The target is a glycosyl transferase family protein from Vibrio.

Target sequence: MKLIRFFFDKLGLLIEKKKYSASLEKGIIHPKELLYRSTFKRKIILEADMNDGWALERFSLSEDTLHPFVLALQAYERNKNKQDALDLMRKYYSQVQPRNLSEWFGIKGNVNTNKTHPSIGIFPWDDLDVEQKAVHVRECAIHDSVTNSKKKIDLNHGWRNFGPISEELLQLEVERLIKVYESIKYNGYVRNFDNDGDIGAFVLINGDEWKWCVDWGGQHRIAALRALGYQKVKIKVWKIIYKDDYKFWPNVLNGFYSYTDANSIFENYFSNGSKFKEWSEVIENEK

Starting minibinder sequence: MRRKLGGFYEIILTEEEFEEVTEKLKELAEERGIDFEEYIDKRIEFGLFVKDEGEVWIFISPYLEPNNLFFDAIKEYFGLDEEEFEKMARR

Predicted structure:
């Protein structure tokens, strides 16, 4: 008992456990609930197969990818023509305009997900609730635009994941994408020891299989790496999500997602690619 | 070729077992010249420890430290070989 008390007092876990300690001692809150609400101090670096990766929340990075950023870079590269990338991206943003989170994730939906703007992009396993995630995304949009263009471009211009977006945001996103692509092509992919060089991701585990999805930065870099034919990439893993833990995911526990919809979102990452029929038909017809 | 990812170990001890394992860990640290407090500080960077209803639930990644003194203490306390430890740890 002396060392167990020393261990929990010394290591700071007691502060977070004190918020829940009475409930935990009575068995009201399962320890796995804290697992999905907590973050480890250190993130691991894994070498991951590009073909098992996902980006923009919904697009596979497999060899037959329909990821619009990858396709735009391929269009650019054919003739070194920025306009070809703009035309493809403009077409993507005109065809993919989810009205709510249910349409974006391709789930049956409920009152919560049907009234939630798709830019919020809240996952069943996110440790933020929908209101916290909305604040986070709004702040990220402003921070990203100021950092990369010195202009304050908020969500009134749209969000990079889908349409509609303003022409100004479209131009900035395509210019940024090409700039990142050319930098990697000329210099190679160099992980600087600054924090902004890493591809952030969460990892999904379904039995013996695992997949990963870019989150917390790296959306333009991962698309460039895919367009340049990289087969492997180092990812910084900030969360590991088990299929069998679905009832402990914070946005299932709080009633935002049903079990069925949460499982559907998880299972999509183990599917054979993007499910956006409107977009896949456009790409196939242009062949 | 096949990439199996274990994620993290999930280890559940009684409070008494955790106390005894931690005493063993302290003994192993002294034997190997490892600062016990520094080692414990490192451990929480790669794991989560939850006390609940007389149990200690331990969620810790095996990928973050190839020579894991804490796992050695568990194996020694319970008299486990590597295969038995992997079964106990669930991942």
């Amino acid at each position: 008992m002396k060392l167990i008390r020393f261990f929990f007092d010394k290591l700071g876990l007691l502060i977070e456990k004190k918020k829940y300690s009475a409930s935990l001692e009575k068995g009201i809150i399962h320890p796995k609930e804290l697992l999905y609400r907590s973050t480890f101090k250190r993130k691991i670096i894994l070498e991951a197969d590009m073909n098992d990766g996902w980006a923009l929340e919904r697009f596979s990075l497999s060899e037959d990818t329909l990821h619009p950023f990858v396709l735009a870079l391929q269009a650019y590269e054919r003739n070194k023509n920025k306009q070809d990338a703009l035309d493809l991206m403009r077409k993507y943003y005109s065809q993919v305009q989810p009205r709510n989170l249910s349409e974006w994730f391709g789930i049956k939906g409920n009152v919560n997900t049907n009234k939630t703007h798709p830019s919020i992009g809240i996952f069943p396993w996110d440790d933020l609730d929908v209101e916290q995630k909305a604040v986070h995304v709004r702040e990220c949009a402003i921070h990203d635009s100021v950092t990369n263009s010195k202009k304050k471009i908020d969500l009134n211009h749209g969000w990079r994941n889908f349409g509609p977006i303003s022409e100004e945001l479209l131009q900035l996103e395509v210019e940024r994408l090409i700039k990142v692509y050319e930098s990697i092509k000329y210099n190679g992919y160099v992980r600087n020891f600054d924090n902004d060089g890493d591809i952030g991701a969460f990892v999904l585990i379904n039995g013996d299989e695992w997949k990963w999805c870019v989150d917390w930065g790296g959306q333009h870099r991962i698309a460039a790496l895919r367009a340049l034919g990289y087969q492997k990439v180092k990812i910084k893993v900030w969360k590991i999500i088990y299929k069998d833990d679905y009832k402990f995911w914070p946005n299932v526990l709080n009633g935002f997602y049903s079990y069925t919809d949460a499982n559907s979102i998880f299972e999509n990452y183990f599917s054979n690619g993007s499910k956006f029929k409107e977009w896949s038909e456009v790409i196939e017809n242009e062949k | 070729m096949r990439r199996k990812l274990g994620g993290f170990y999930e280890i559940i001890l009684t409070e008494e077992e955790f106390e005894e394992v931690t005493e063993k860990l302290k003994e192993l640290a002294e034997e190997r010249g490892i600062d016990f407090e520094e080692y414990i500080d490192k451990r929480i960077e790669f794991g989560l420890f939850v006390k609940d209803e007389g149990e200690v639930w331990i969620f810790i990644s095996p990928y973050l430290e190839p020579n894991n003194l804490f796992f050695d203490a568990i194996k020694e306390y319970f008299g486990l070989d590597e295969e038995e430890f992997e079964k106990m740890a669930r991942r």

Nothing here is measured: all structures and binding effects are computational predictions.

Problem: Is the binder mutant Leu5Arg+Phe46Lys something we would regret ordering?

Solution: Probably; predicted binding gets worse, so the starting design remains the parent. Its loop residue Leu5 nestles among target Leu46, Val203, Ile205 and Trp210, while Phe46, in helix 2, lies against target Arg42. The mutant cannot be placed reliably. Positive charge could plausibly be unwelcome both in a greasy patch and beside an arginine.

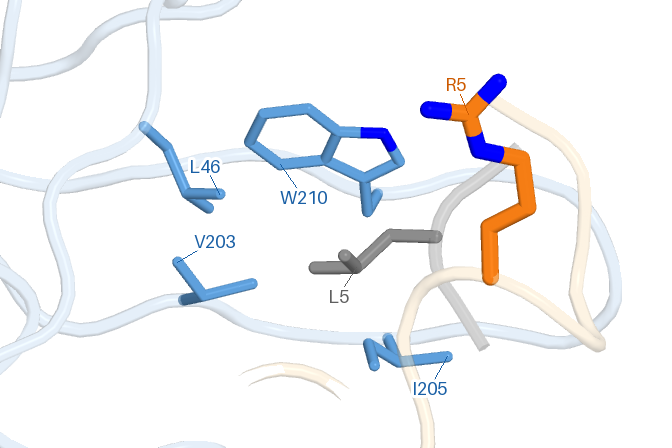
Leu5Arg beside target Leu46, Val203, Ile205 and Trp210, with the old side chain gray, the new one orange and target residues blue. The close-ups each come from a single predicted structure, whose polar contacts are dashed; the text goes by what most predictions agree on, which may be fewer bonds.

Problem: Phe49Trp+Val50Met+Trp57Tyr is a better binder than the parent. Agree or disagree?

Solution: Disagree; it is predicted to bind far worse. In the parent's strand 2, Phe49 meets target Phe7 and Phe8, and Val50 meets target Pro31 and Leu34. Trp57, in strand 3, covers target His30 and Pro31. The mutant's pose is uncertain, so crowding by the larger strand 2 residues is only a guess.

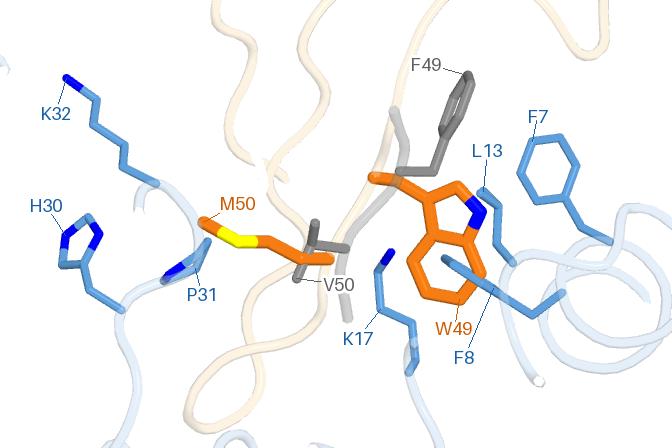
Phe49Trp and Val50Met, laid onto the parent's pose, near target Phe7, Phe8, His30 and Pro31.

Problem: Is the effect of Arg3Lys+Thr22Leu+Phe46Ser on affinity positive, negative, or null?

Solution: Positive, by prediction, and this mutant becomes the parent. In helix 1, Thr22 reaches only target Leu3, whereas leucine also reaches Ile4 and Phe7. Loop residue 3 loses a backbone hydrogen bond to target Trp210, and residue 46 lets go of target Arg42. The added hydrophobic packing probably outweighs those losses, though no change is tested alone.

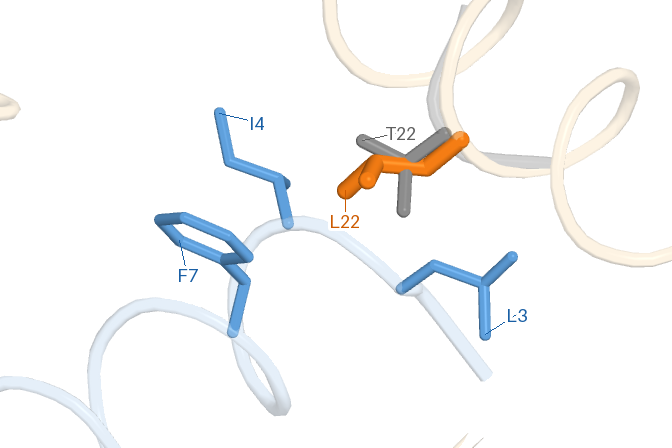
Thr22Leu beside target Leu3, Ile4 and Phe7.

Problem: How does Asp41Gln+Val50Tyr change affinity for the target?

Solution: It is expected to lower it sharply. The parent's Asp41, in helix 2, forms a salt bridge with target Lys10, and Val50 sits against target Pro31 and Leu34. No dependable pose emerges for the mutant, but glutamine lacks the charge for that bridge, and tyrosine may be too bulky for valine's place.

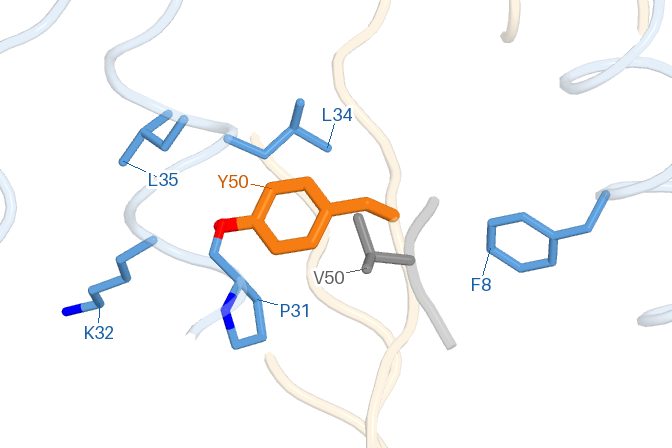
Val50Tyr near target Phe8, Pro31, Leu34 and Leu35.

Problem: Would we regret ordering Phe8Leu+Asp52Trp?

Solution: No, it improves predicted binding, and both changes carry forward. The binder's loop residue Phe8 touches target Leu35 and Ile240; leucine touches target Phe40 and Ile240 and makes a backbone hydrogen bond to Tyr242. In strand 2, Asp52 meets only target Pro31, while tryptophan spreads across Gly27, His30 and Pro31. Its broad ring may suit that target loop, although either change could supply the gain.

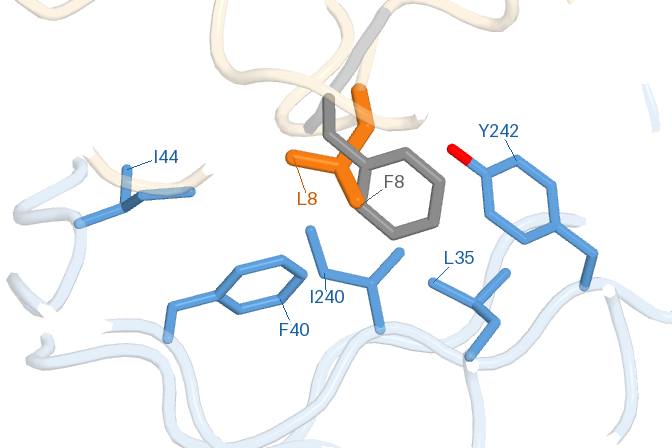
Phe8Leu among target Leu35, Phe40, Ile240 and Tyr242.

Problem: Arg43Leu+Ser61Pro binds better than the parent. Agree or disagree?

Solution: Agree; modelled binding improves, making this the new parent. Arg43, in helix 2, has no lasting target contact, but leucine rests on target Phe7. Loop residue Ser61 only grazes target Ile44, whereas proline settles against both Phe40 and Ile44. Each change offers a nonpolar side chain to a nonpolar surface, which likely explains their joint benefit.

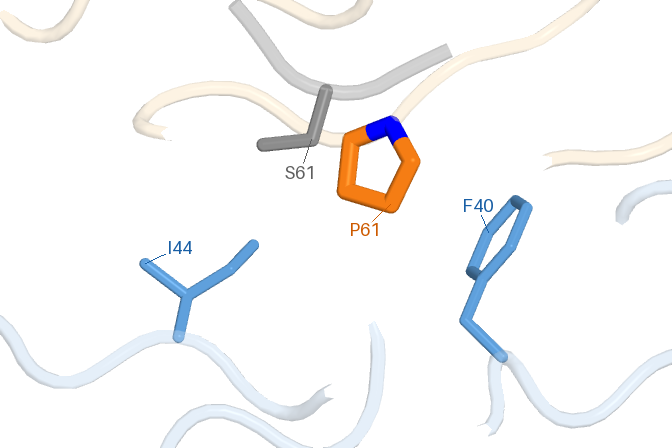
Ser61Pro beside target Phe40 and Ile44.

Problem: Does Leu8Ala+Leu22Ile have a positive, negative, or null effect on affinity?

Solution: Negative, as computed. In the current parent, Leu8 contacts target Leu35, Ile240 and Tyr242, while alanine merely brushes Tyr242. Isoleucine at binder position 22 keeps target Leu3 but loses Ile4 and Phe7. Both sites shed packing, suggesting that reach and shape matter as well as hydrophobicity.

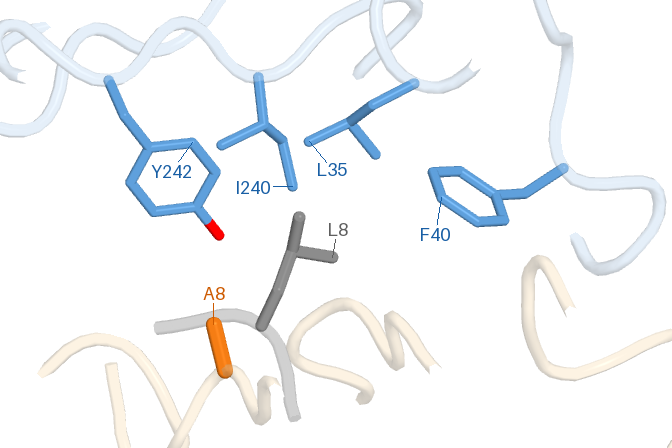
Leu8Ala among target Leu35, Phe40, Ile240 and Tyr242.

Problem: What does Glu15Leu+Tyr63Ile do to affinity?

Solution: It lowers predicted affinity greatly. The parent's Glu15, in helix 1, leans on target Ile4, and its loop residue Tyr63 lies across target Ile44 and Leu46. Those partners are all hydrophobic, so the contacts do not readily explain the loss, and the mutant has no trustworthy pose to inspect.

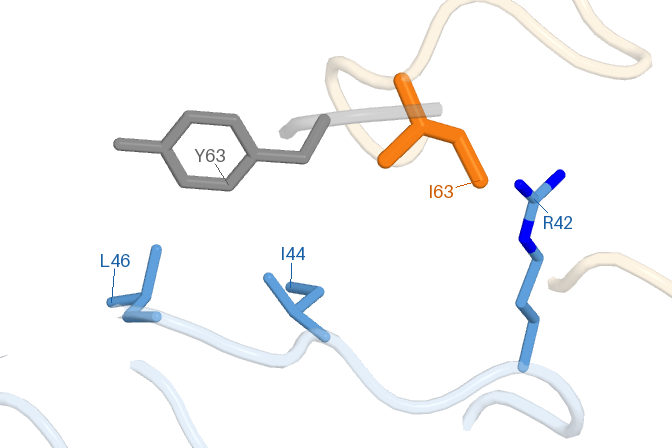
Tyr63Ile, laid onto the parent's pose, near target Arg42, Ile44 and Leu46.

Problem: Is Glu19Tyr+Trp57Val an order we would regret?

Solution: Probably; predicted binding gets much worse. Glu19, in helix 1, touches target Lys2 and Leu3 and hydrogen-bonds to the backbone of Leu3 and Ile4. A carboxylate suits the exposed amides at the start of a helix. Tyrosine touches target Met1 and Leu3 without those bonds. Meanwhile Val57 keeps target Pro31 but loses His30, so either change may contribute.

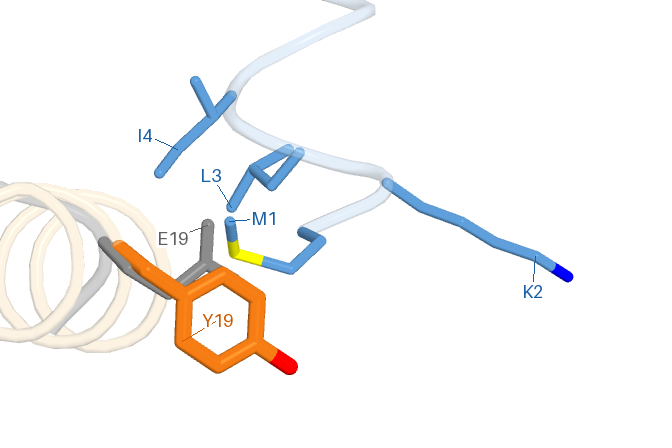
Glu19Tyr beside target Met1, Lys2, Leu3 and Ile4.

Problem: Glu19Phe+Arg91Met outperforms the parent. Agree or disagree?

Solution: Disagree; its computed binding is far weaker. Phenylalanine cannot make Glu19's hydrogen bonds either. At the binder's tail, Arg91 lies on target Tyr242 and pairs with Asp245, despite the like charge of target Lys32 nearby; methionine holds neither contact. In both position 19 mutants, binder Leu22 loses target Ile4 and binder Phe49 loses target Phe8, hinting that the glutamate helps seat this target helix.

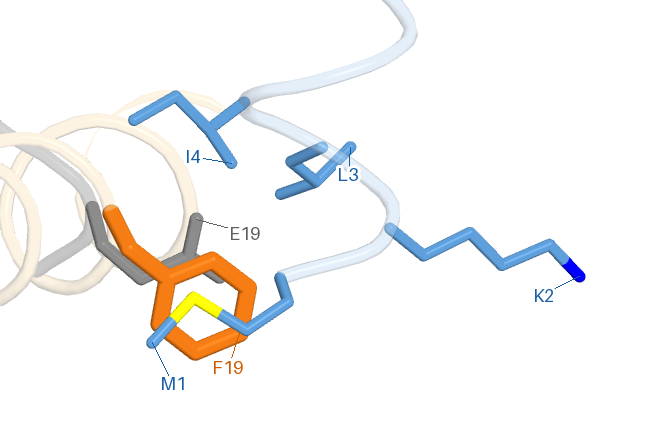
Glu19Phe beside target Met1, Lys2, Leu3 and Ile4.

Problem: Is the effect of Glu37Asp+Lys51Phe+Asp81Ser positive, negative, or null?

Solution: Negative for predicted affinity. Asp37, in helix 2, keeps target Phe6 and adds a salt bridge to Lys10. In strand 2, Lys51 touches only target Phe8, while phenylalanine also reaches Ile4, Phe7 and Leu11. Loop position 81 has no stable contact either way. However, binder Phe18, Phe49 and Val56 all lose target Phe8, so the new ring may displace more useful packing than it adds.

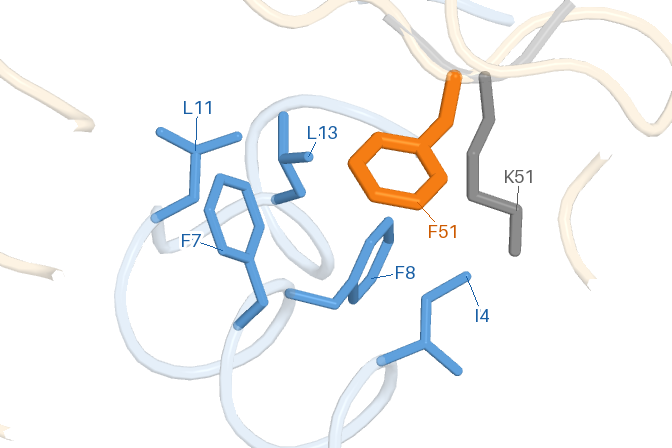
Lys51Phe among target Ile4, Phe7, Phe8 and Leu11.

Problem: How does Glu15Met+Asp41Gln change affinity?

Solution: It is predicted to lower it. Methionine touches target Ile4 just as Glu15 does, but Gln41 only skims target Lys10, where aspartate forms a salt bridge. Binder Glu19 also slips off target Lys2. The missing charge pair is a plausible cause, consistent with the other Asp41Gln mutant, though neither isolates it.

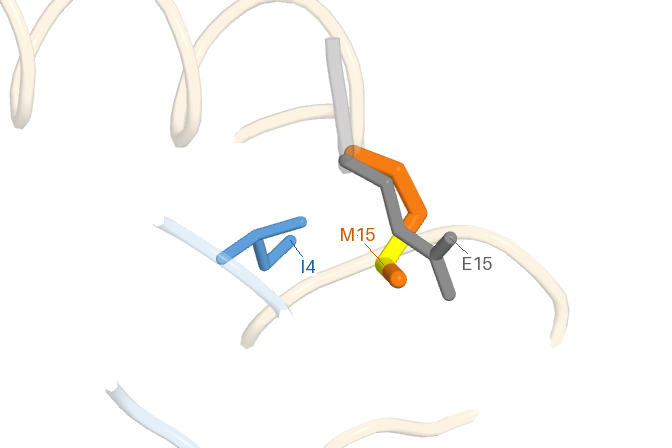
Glu15Met beside target Ile4.

Problem: Would we regret ordering Lys3Glu+Pro61Ile?

Solution: Not really; predicted binding is about unchanged, and the parent stays. Lys3 hardly reaches target Trp210, so glutamate has little contact to lose. Isoleucine covers target Phe40 and Ile44 as Pro61 does, suggesting that this spot accepts nonpolar side chains other than proline's ring.

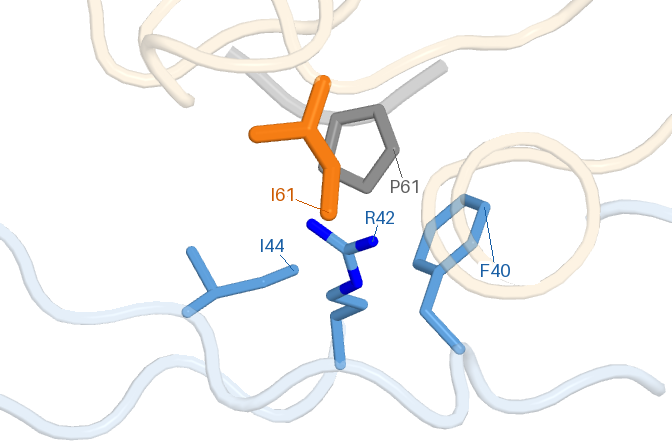
Pro61Ile near target Phe40, Arg42 and Ile44.

Problem: Arg2Leu+Ile40Leu is a better binder than the parent. Agree or disagree?

Solution: Disagree; modelled binding is about equal, so we keep the parent. Loop residue 2 gives up its salt bridge with target Asp52. In helix 2, Leu40 retains isoleucine's contacts with target Phe6 and Phe7 and adds Lys10. Binder Glu45 and Ser46 pick up target Arg42, while binder Phe36 loses target Phe6. These shifts may cancel, or each may matter little.

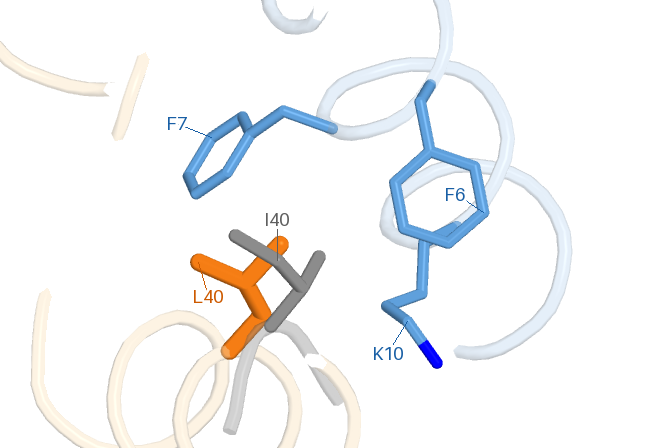
Ile40Leu beside target Phe6, Phe7 and Lys10.

The best design overall carries Arg3Lys+Phe8Leu+Thr22Leu+Arg43Leu+Phe46Ser+Asp52Trp+Ser61Pro. It is predicted to bind far better than the start, with a confidently modelled interface.

Final sequence: MRKKLGGLYEIILTEEEFEEVLEKLKELAEERGIDFEEYIDKLIESGLFVKWEGEVWIFIPPYLEPNNLFFDAIKEYFGLDEEEFEKMARR

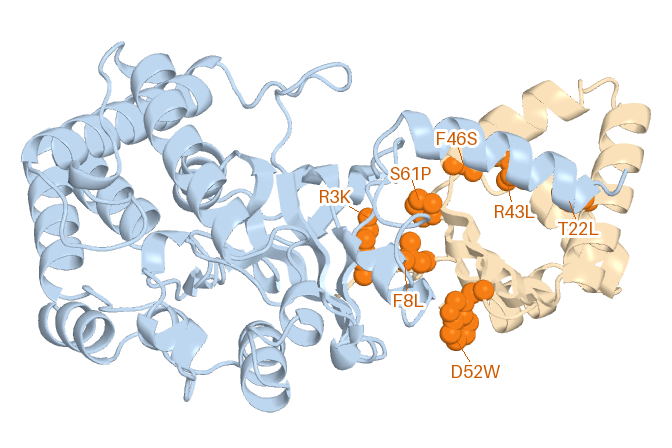
The final complex, with the target pale blue, the binder pale orange and side chains that differ from the start as orange spheres.

What, then, does this target want? The predictions favor well-fitted hydrophobic cover for target Leu3, Ile4, Phe7 and Phe8, supplied by binder Phe18, Leu22, Leu43 and Phe49. Around target Pro31, they favor a compact binder Val50 alongside the broad rings of Trp52 and Trp57. In the binder's loops, they favor leucines at 5 and 8, proline or isoleucine at 61, and tyrosine at 63.

They also favor keeping three charged binder residues: Glu19 at the backbone of target Leu3 and Ile4, Asp41 opposite target Lys10, and Arg91 opposite target Asp245. Because every mutant combines changes, these individual preferences remain inferences. With that caution, the predictions argue against aromatics at binder positions 19 and 51, extra bulk at 50, smaller side chains than leucine at 8 or tryptophan at 57, and positive charge at 5.